# Shaping a minibinder against a Pseudomonadota thymidylate synthase

The target is a protein annotated as thymidylate synthase from Pseudomonadota, and the sequence used here may be just one domain of it.

Target sequence: MGQVELRLSDCVRIARDVMARQVGEDVVMLDLARGDYFGLDSVGARVWQLMGEGKTLAEVCNVMMQEYEVSRETIEHDVTMLAEELAARGLIIPG

The site combines an exposed strand, G35 to L40, with neighboring strands carrying V23, D26, V28 and L30. Beside them lies a helical face that includes V43, M64, M81, L82 and L86.

The binder has 93 residues and starts from this sequence: KKSFRWKLFLFRLHKTDDGKFVITIEVFVSDEDEDDEDSEDKPVKMVLKDLEFDPSDDKDEVKEKLKELSSFSPAPELLEFALEFLEELEEEQ

Folding the sequences together gives this model.
């Protein structure tokens, strides 16, 4: 029961007990409940920022395709993969 | 070669049964087009380093050891957060 499947039409929310801070192009996150620290490089940090704005994963993909050289098939797969990984670690919640 | 690749870093600090602290650093990397199809549609996990230290160790020396691990961006800011957490653990001692 630890795996979350997300669809492109889904939105996500940042979990309430997670502290996140943009540092330069990166994001640093602290899970206060477990005491774990996480970081996303500039690419993942951008995805994180867009998810925090309330965009659906499809909308996130649209923005990323304007900013990066990537096919739609690839970006949809990789954005969904990142979101599922973040959800599995309790950093975001399907919403 | 790749234009879109994300990295997720995990720093975990824990205490061993003999009273030492261990920092574990793991990296998960997207792998959208390696060479073939061995990615399994999952991020590639690599365990970068375990760093063991005593609570009495000099914090500046521990920070310098952690900086050697920061070659995988965005480590400097993560190291600062990890060190702040370490200070809280030392206060409990």
């Amino acid at each position: 029961m630890g795996q979350v499947e997300l669809r492109l039409s889904d939105c996500v929310r940042i979990a309430r007990d997670v502290m996140a801070r943009q540092v330069g192009e990166d994001v640093v996150m602290l899970d206060l409940a477990r005491g774990d620290y996480f970081g996303l490089d500039s690419v993942g940090a951008r995805v994180w920022q867009l998810m925090g704005e309330g965009k659906t994963l499809a909308e996130v993909c649209n923005v990323m395709m304007q900013e990066y050289e990537v096919s739609r098939e690839t970006i949809e797969h990789d954005v969904t993969m990142l979101a599922e990984e973040l959800a599995a670690r309790g950093l975001i919640i399907p919403g | 070669k790749k234009s879109f690749r994300w990295k997720l870093f995990l720093f975990r600090l824990h205490k061993t049964d003999d009273g030492k602290f261990v920092i574990t650093i793991e990296v998960f990397v997207s792998d959208e087009d390696e060479d073939d199809e061995d990615s399994e549609d999952k991020p590639v996990k690599m365990v970068l380093k375990d760093l063991e230290f005593d609570p009495s160790d000099d914090k500046d020396e521990v920070k310098e050891k952690l900086k050697e691990l920061s070659s995988f961006s965005p480590a400097p800011e993560l190291l600062e957060f990890a060190l702040e957490f370490l200070e809280e653990l030392e206060e409990e001692q």

Its first strand pairs with the target's exposed strand, its N-terminal loop lies against the helical face, and its second helix covers target V28 and Y37. All structures and binding outcomes here are predicted from computer models of the complex, with nothing measured. Each design adds mutations to the parent, the best binder so far.

## The strand's end and the approach to the second helix

What does R12→H do to a position that forms a salt bridge with target D36? The mutation is predicted to be harmless, and the parent stays. Histidine hydrogen-bonds to D36 instead, which suggests that a full positive charge is optional here.

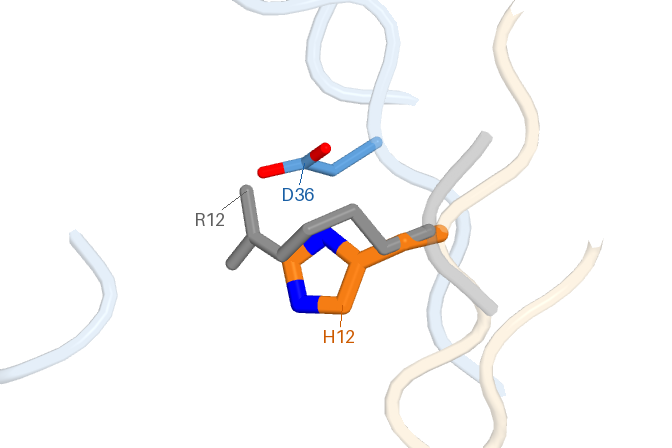
R12→H beside target D36, with the old side chain in gray, the new one in orange and target residues in blue. Here and below, any dashes link polar atoms that lie close in one sampled model; the description keeps to bonds found in a majority of the models.

How does S3→T/D41→E/E77→M fare? Binder S3 and D41 only graze the target, while E77 rests on target V23, close to the like charge of D26. The predicted effect is neutral, so the parent is kept. Methionine holds the V23 contact and removes the charge pairing, with no evident reward in this combination.

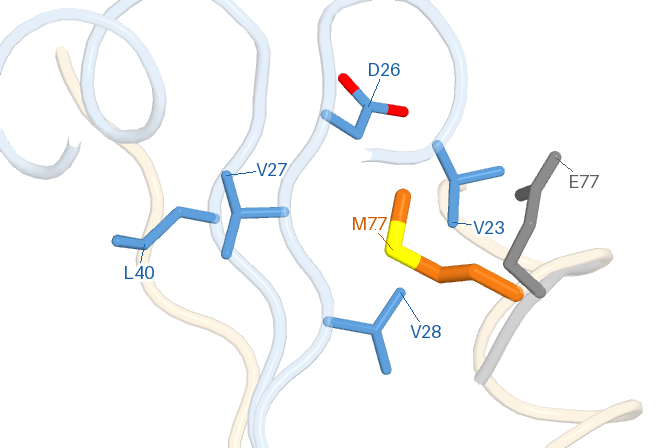
E77→M near target V23, D26 and V28.

What about P74→Q, at a loop proline that lies against target D26? This is a large predicted gain, and the design becomes the parent. Glutamine reaches both V23 and D26 of the target, and binder F72 now meets D26 too. The longer side chain may help, or losing proline's rigid ring may let the loop settle more closely.

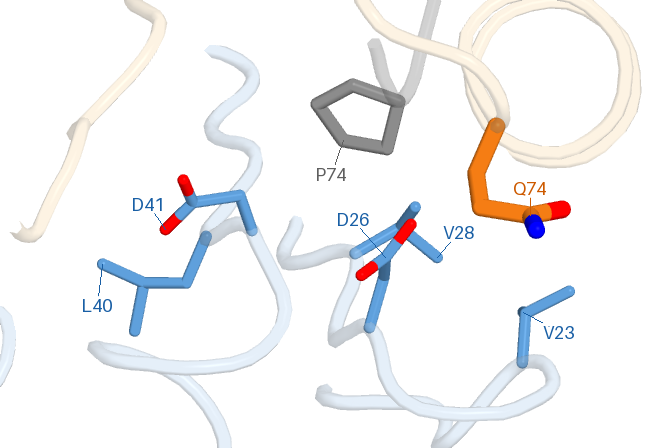
P74→Q among target V23, D26 and V28.

## Around the binder's sheet and second helix

What follows from K7→A/E40→S/E84→A? Binder K7 leans on target D41 and hydrogen-bonds to it through the backbone, while E40 and E84 brush target H77 and R21. The set is predicted to be harmless and is not carried forward. Alanine gives up the packing but retains the backbone bonds, probably the more useful part of position 7.

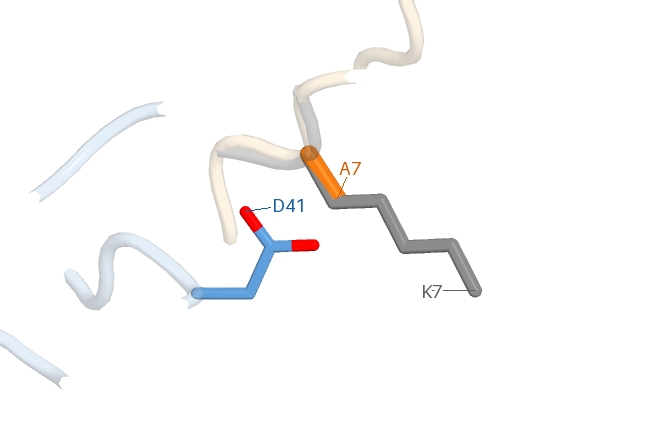
K7→A next to target D41.

What happens with V44→L, in the binder's third strand, where valine has no lasting contact with the target? It is predicted to destabilize the complex greatly, and the parent stands. Leucine makes no lasting contact either, while binder F72 loses target D26 and binder D41 loses its hydrogen bond to target H77. Direct contacts don't explain the result; perhaps β-branched valine supports the binder's sheet better.

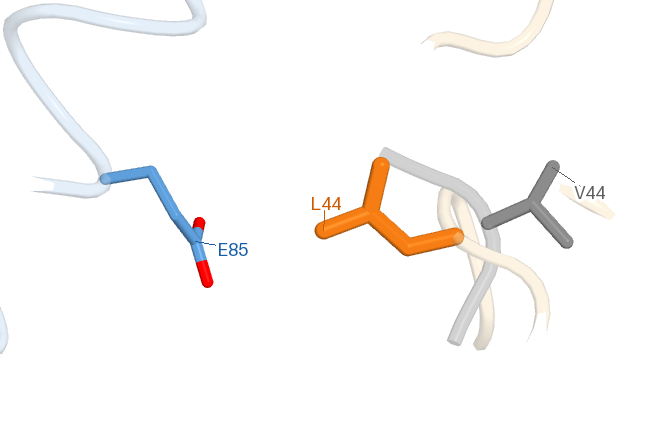
V44→L, shown with target E85.

How does the complex take R5→G/E77→L/F85→R? Binder R5 skims target D41 and V43, E77 sits on V23, and F85 covers L30 and L32. Together the mutations are predicted to be helpful, and this becomes the parent. All three new residues touch the target only lightly, but binder Q74 adds a hydrogen bond to target D26 and packs against V28, and binder P43 reaches target E85. The gain may come from this resettling, though no single mutation can be credited.

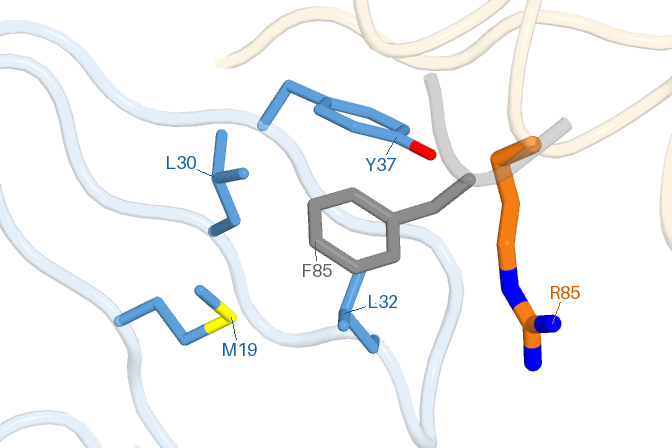
F85→R near target L30, L32 and Y37.

## The paired strand and its surroundings

Where does K7→L/L10→T/K42→H lead? The backbone of binder K7 bonds to target D41, L10 lies across D36 and F38, and K42 just reaches M81. The result is a predicted loss, leaving the parent in place. L7 keeps the backbone bond and H42 has no stable contact. T10 retains only F38, which binder L8 stops packing against, so thinner coverage of the strand is a plausible cause.

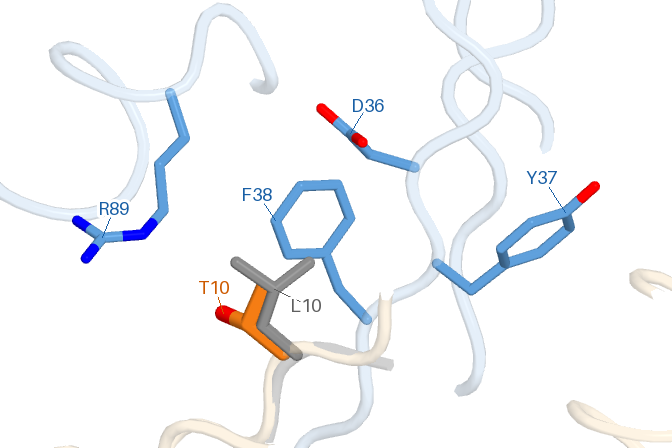
L10→T opposite target D36, Y37 and F38.

What is the effect of F28→L/E40→A/L78→M? Binder F28 rests on target R89, E40 grazes H77 and M81, and L78 sits on V28 and Y37. The combination is predicted to be harmful and is dropped. M78 extends to target F38 and G39, and the A40 backbone bonds to H77. However, L28 trades R89 for E85, and binder K1 loses its hold on target M65 to E67, losses that may outweigh the additions.

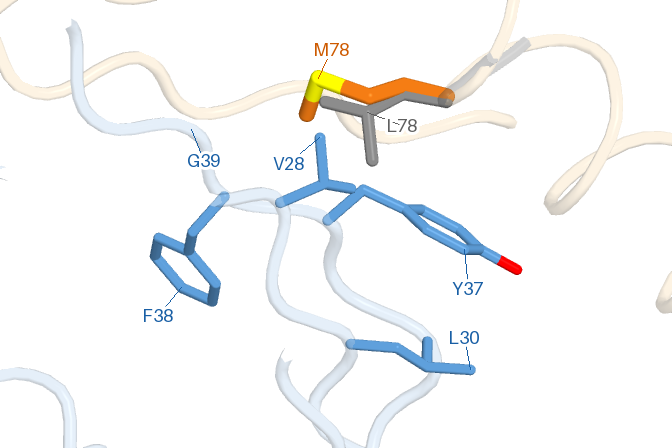
L78→M over target V28, Y37, F38 and G39.

And F9→V/E40→A/P43→K? Binder F9 pairs backbones with target G39 and packs over it, E40 is at the margin, and P43 lies against target M81 and E85. Predicted binding weakens, so the parent remains. V9 keeps both kinds of G39 contact, but A40 has no steady partner, K43 only brushes M81, and binder K1 again slips from M65 to E67. The blame cannot be divided among the mutations.

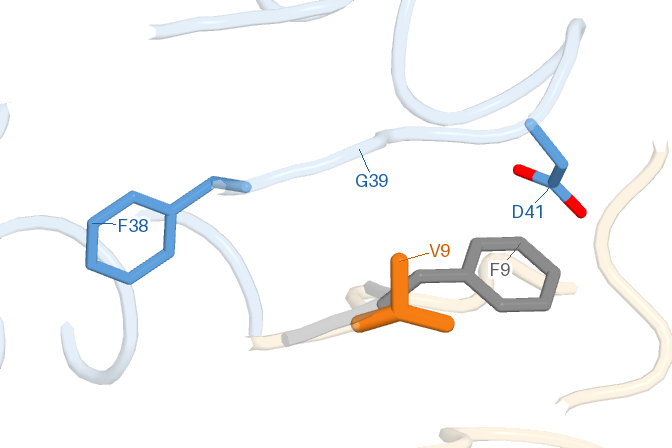
F9→V alongside target F38, G39 and D41.

How does the same valine behave in F9→V/D31→E/F81→M? Besides F9 on target G39, this changes D31, which has no regular target contact, and F81, which covers target L30 and Y37. This set is predicted to destabilize the complex and is not kept. V9 holds the backbone bond without packing on G39, E31 stays clear of the target, and binder M81 keeps Y37 but leaves L30. Either lost aromatic ring could matter.

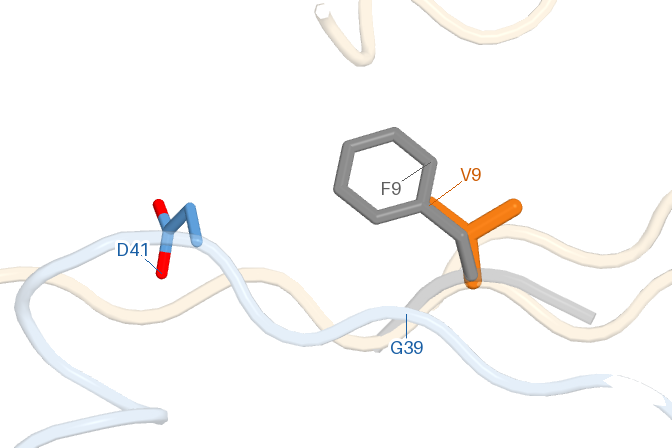
F9→V facing target G39 and D41.

What comes of K7→R/L8→A/P43→L? Binder L8 nestles among target F38, L40 and L86, next to K7's backbone bond with D41, and P43 meets target M81 and E85. A large predicted loss follows, and the parent is unchanged. R7 still bonds to D41 and L43 keeps M81, but A8 reaches only F38. Binder W6 also loses its hydrogen bond to target D78 and its packing on M81. An underfilled hydrophobic pocket is a likely cause, although L8→A is not tested alone.

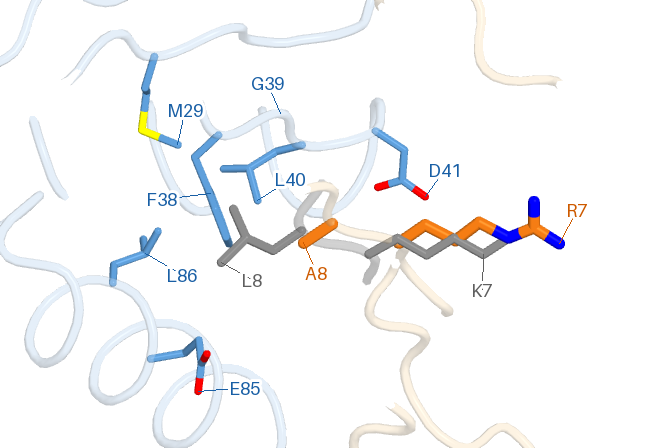
L8→A and K7→R near target F38, L40, D41 and L86.

## The flanks of the site

What does K2→P/Q74→G/F81→L change? Binder K2 pairs backbones with target E67 and E69 and packs on Y68, Q74 engages V23, D26 and V28, and F81 spans L30 and Y37. The trio is predicted to be harmless, and the parent carries on. P2 keeps Y68 and the E69 bond, L81 keeps L30, and G74 makes only faint contact. Since glycine is tolerated here, the earlier gain at 74 may owe more to removing proline than to adding glutamine.

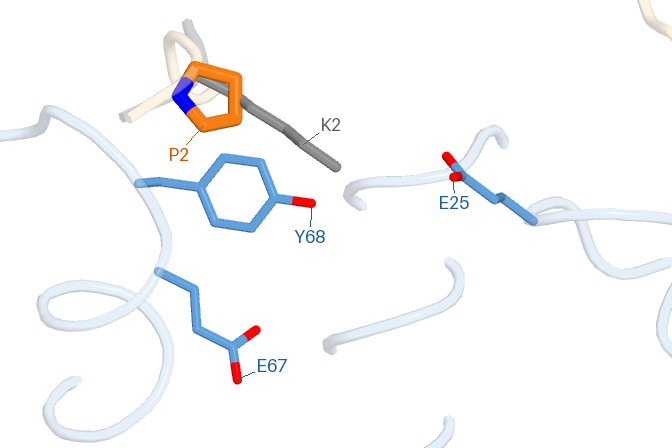
K2→P beside target E25, E67 and Y68.

## The middle of the paired strand

What does L10→T do alone, where leucine bridges target D36 and F38? It is predicted to be harmful, so leucine stays. Threonine again touches only F38, and binder L8 again loses that ring. A short polar side chain seems to cover this surface poorly, which could account for the earlier loss with K7→L/L10→T/K42→H.

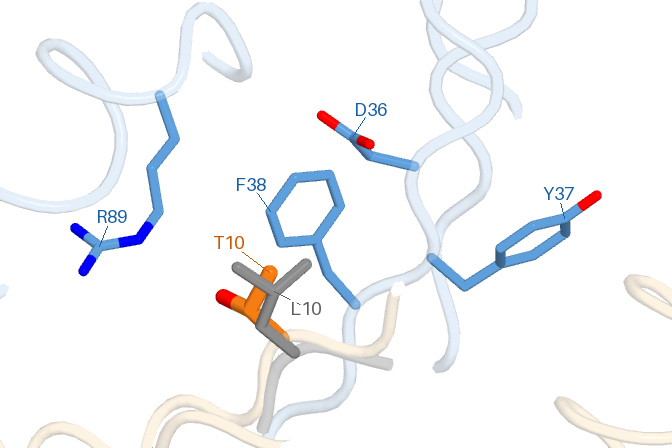
L10→T on its own, with target D36, Y37 and F38.

And F9→V by itself, replacing the ring that lies over target G39? The model gives a predicted loss, and the parent is retained. The backbone bond survives, but the packing goes. Glycine has no side chain, so it leaves room that a broad ring can probably fill better than valine.

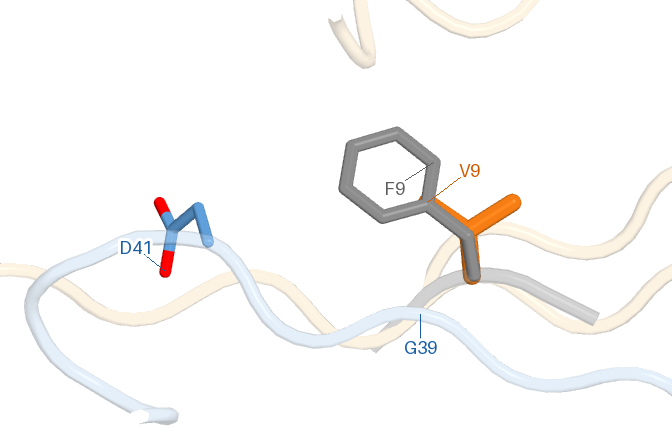
F9→V on its own, across from target G39 and D41.

How does F9→L compare, at that same contact with target G39? Leucine is also predicted to destabilize the complex and is set aside. It keeps both the backbone bond and the packing, so simply touching G39 is not enough. Both substitutions fit a preference for phenylalanine's size or flat shape.

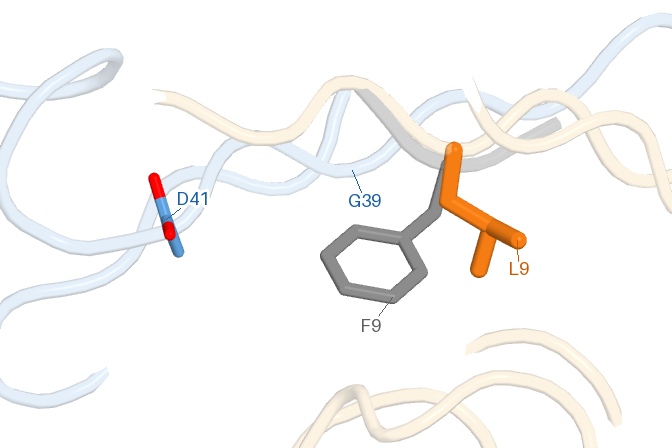
F9→L against target G39 and D41.

What about L10→F/F11→W/E34→M? Binder L10 packs on target D36 and F38, F11 pairs backbones with Y37, and E34 skims T74. The predicted loss is large, and the parent stays. F10 keeps leucine's partners, W11 adds packing on Y37, and M34 meets target H77, but binder L78 loses Y37. The larger rings may crowd the second helix, though the contacts do not single out a cause.

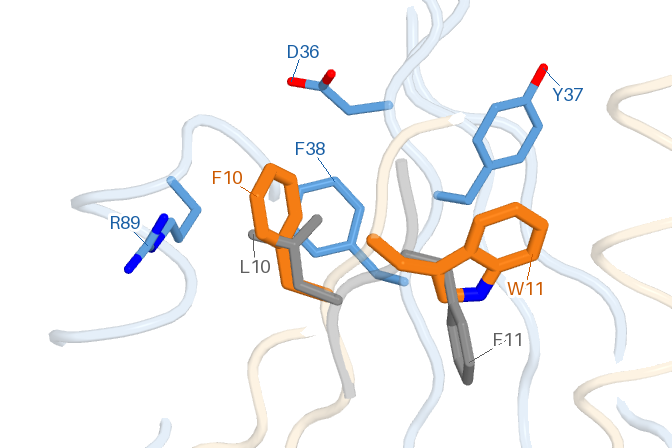
L10→F and F11→W along target D36, Y37 and F38.

## The N-terminal loop

What happens with F4→A, when the ring sits among target V43, M64, Y68, V70, I75 and D78? The mutation is predicted to be harmless, and the parent is kept. Alanine retains only V70. The contacts don't explain this tolerance, which warns against judging a residue by how much it touches.

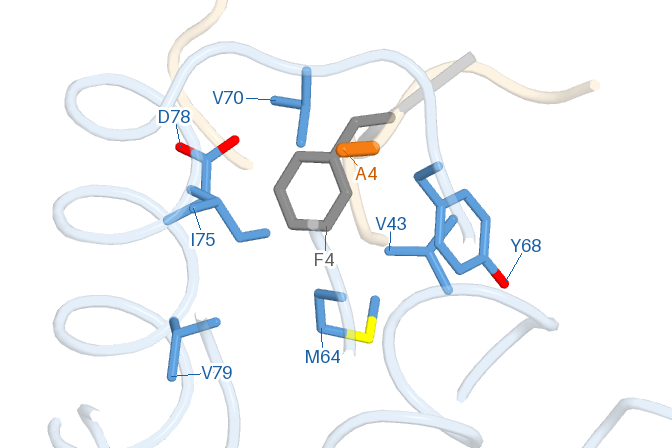
F4→A amid target V43, M64, Y68, V70, I75 and D78.

## What this target wants

The best design carries R5→G/P74→Q/E77→L/F85→R. It is a large predicted gain over the start, with a confidently modeled interface.

Its sequence is: KKSFGWKLFLFRLHKTDDGKFVITIEVFVSDEDEDDEDSEDKPVKMVLKDLEFDPSDDKDEVKEKLKELSSFSQAPLLLEFALERLEELEEEQ

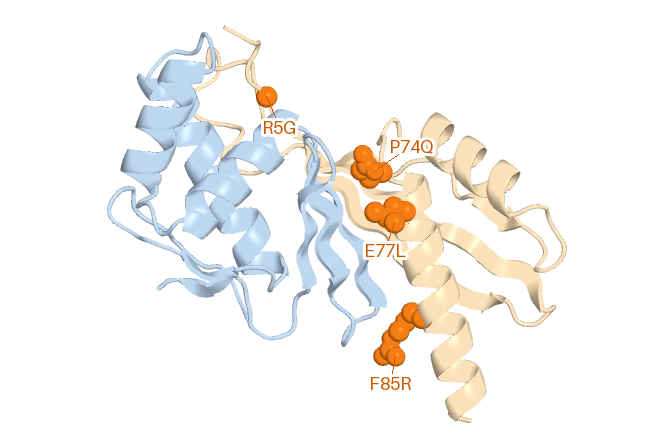
The whole final complex, with the target in pale blue, the binder in pale orange and side chains that differ from the start as orange spheres.

The predictions favor a binder strand whose backbone bonds to target Y37, G39 and D41. Along it, they favor phenylalanine at 9 over target G39, leucine at 10 across D36 and F38, and, less certainly, leucine at 8 among F38, L40 and L86. Binder W6 rests on the helical face, though it is never varied. Near target V23, D26 and V28, they favor glutamine over proline at 74, with glycine tolerated in one combination. Binder L78 and F81 cover target V28, L30 and Y37, and positions 4, 7 and 12 appear forgiving.

The predictions argue against valine or leucine at 9, threonine at 10, and enlarging 10 and 11 together, although that last design includes another mutation. They also argue strongly for keeping valine over leucine at 44, even though it has no steady contact with the target.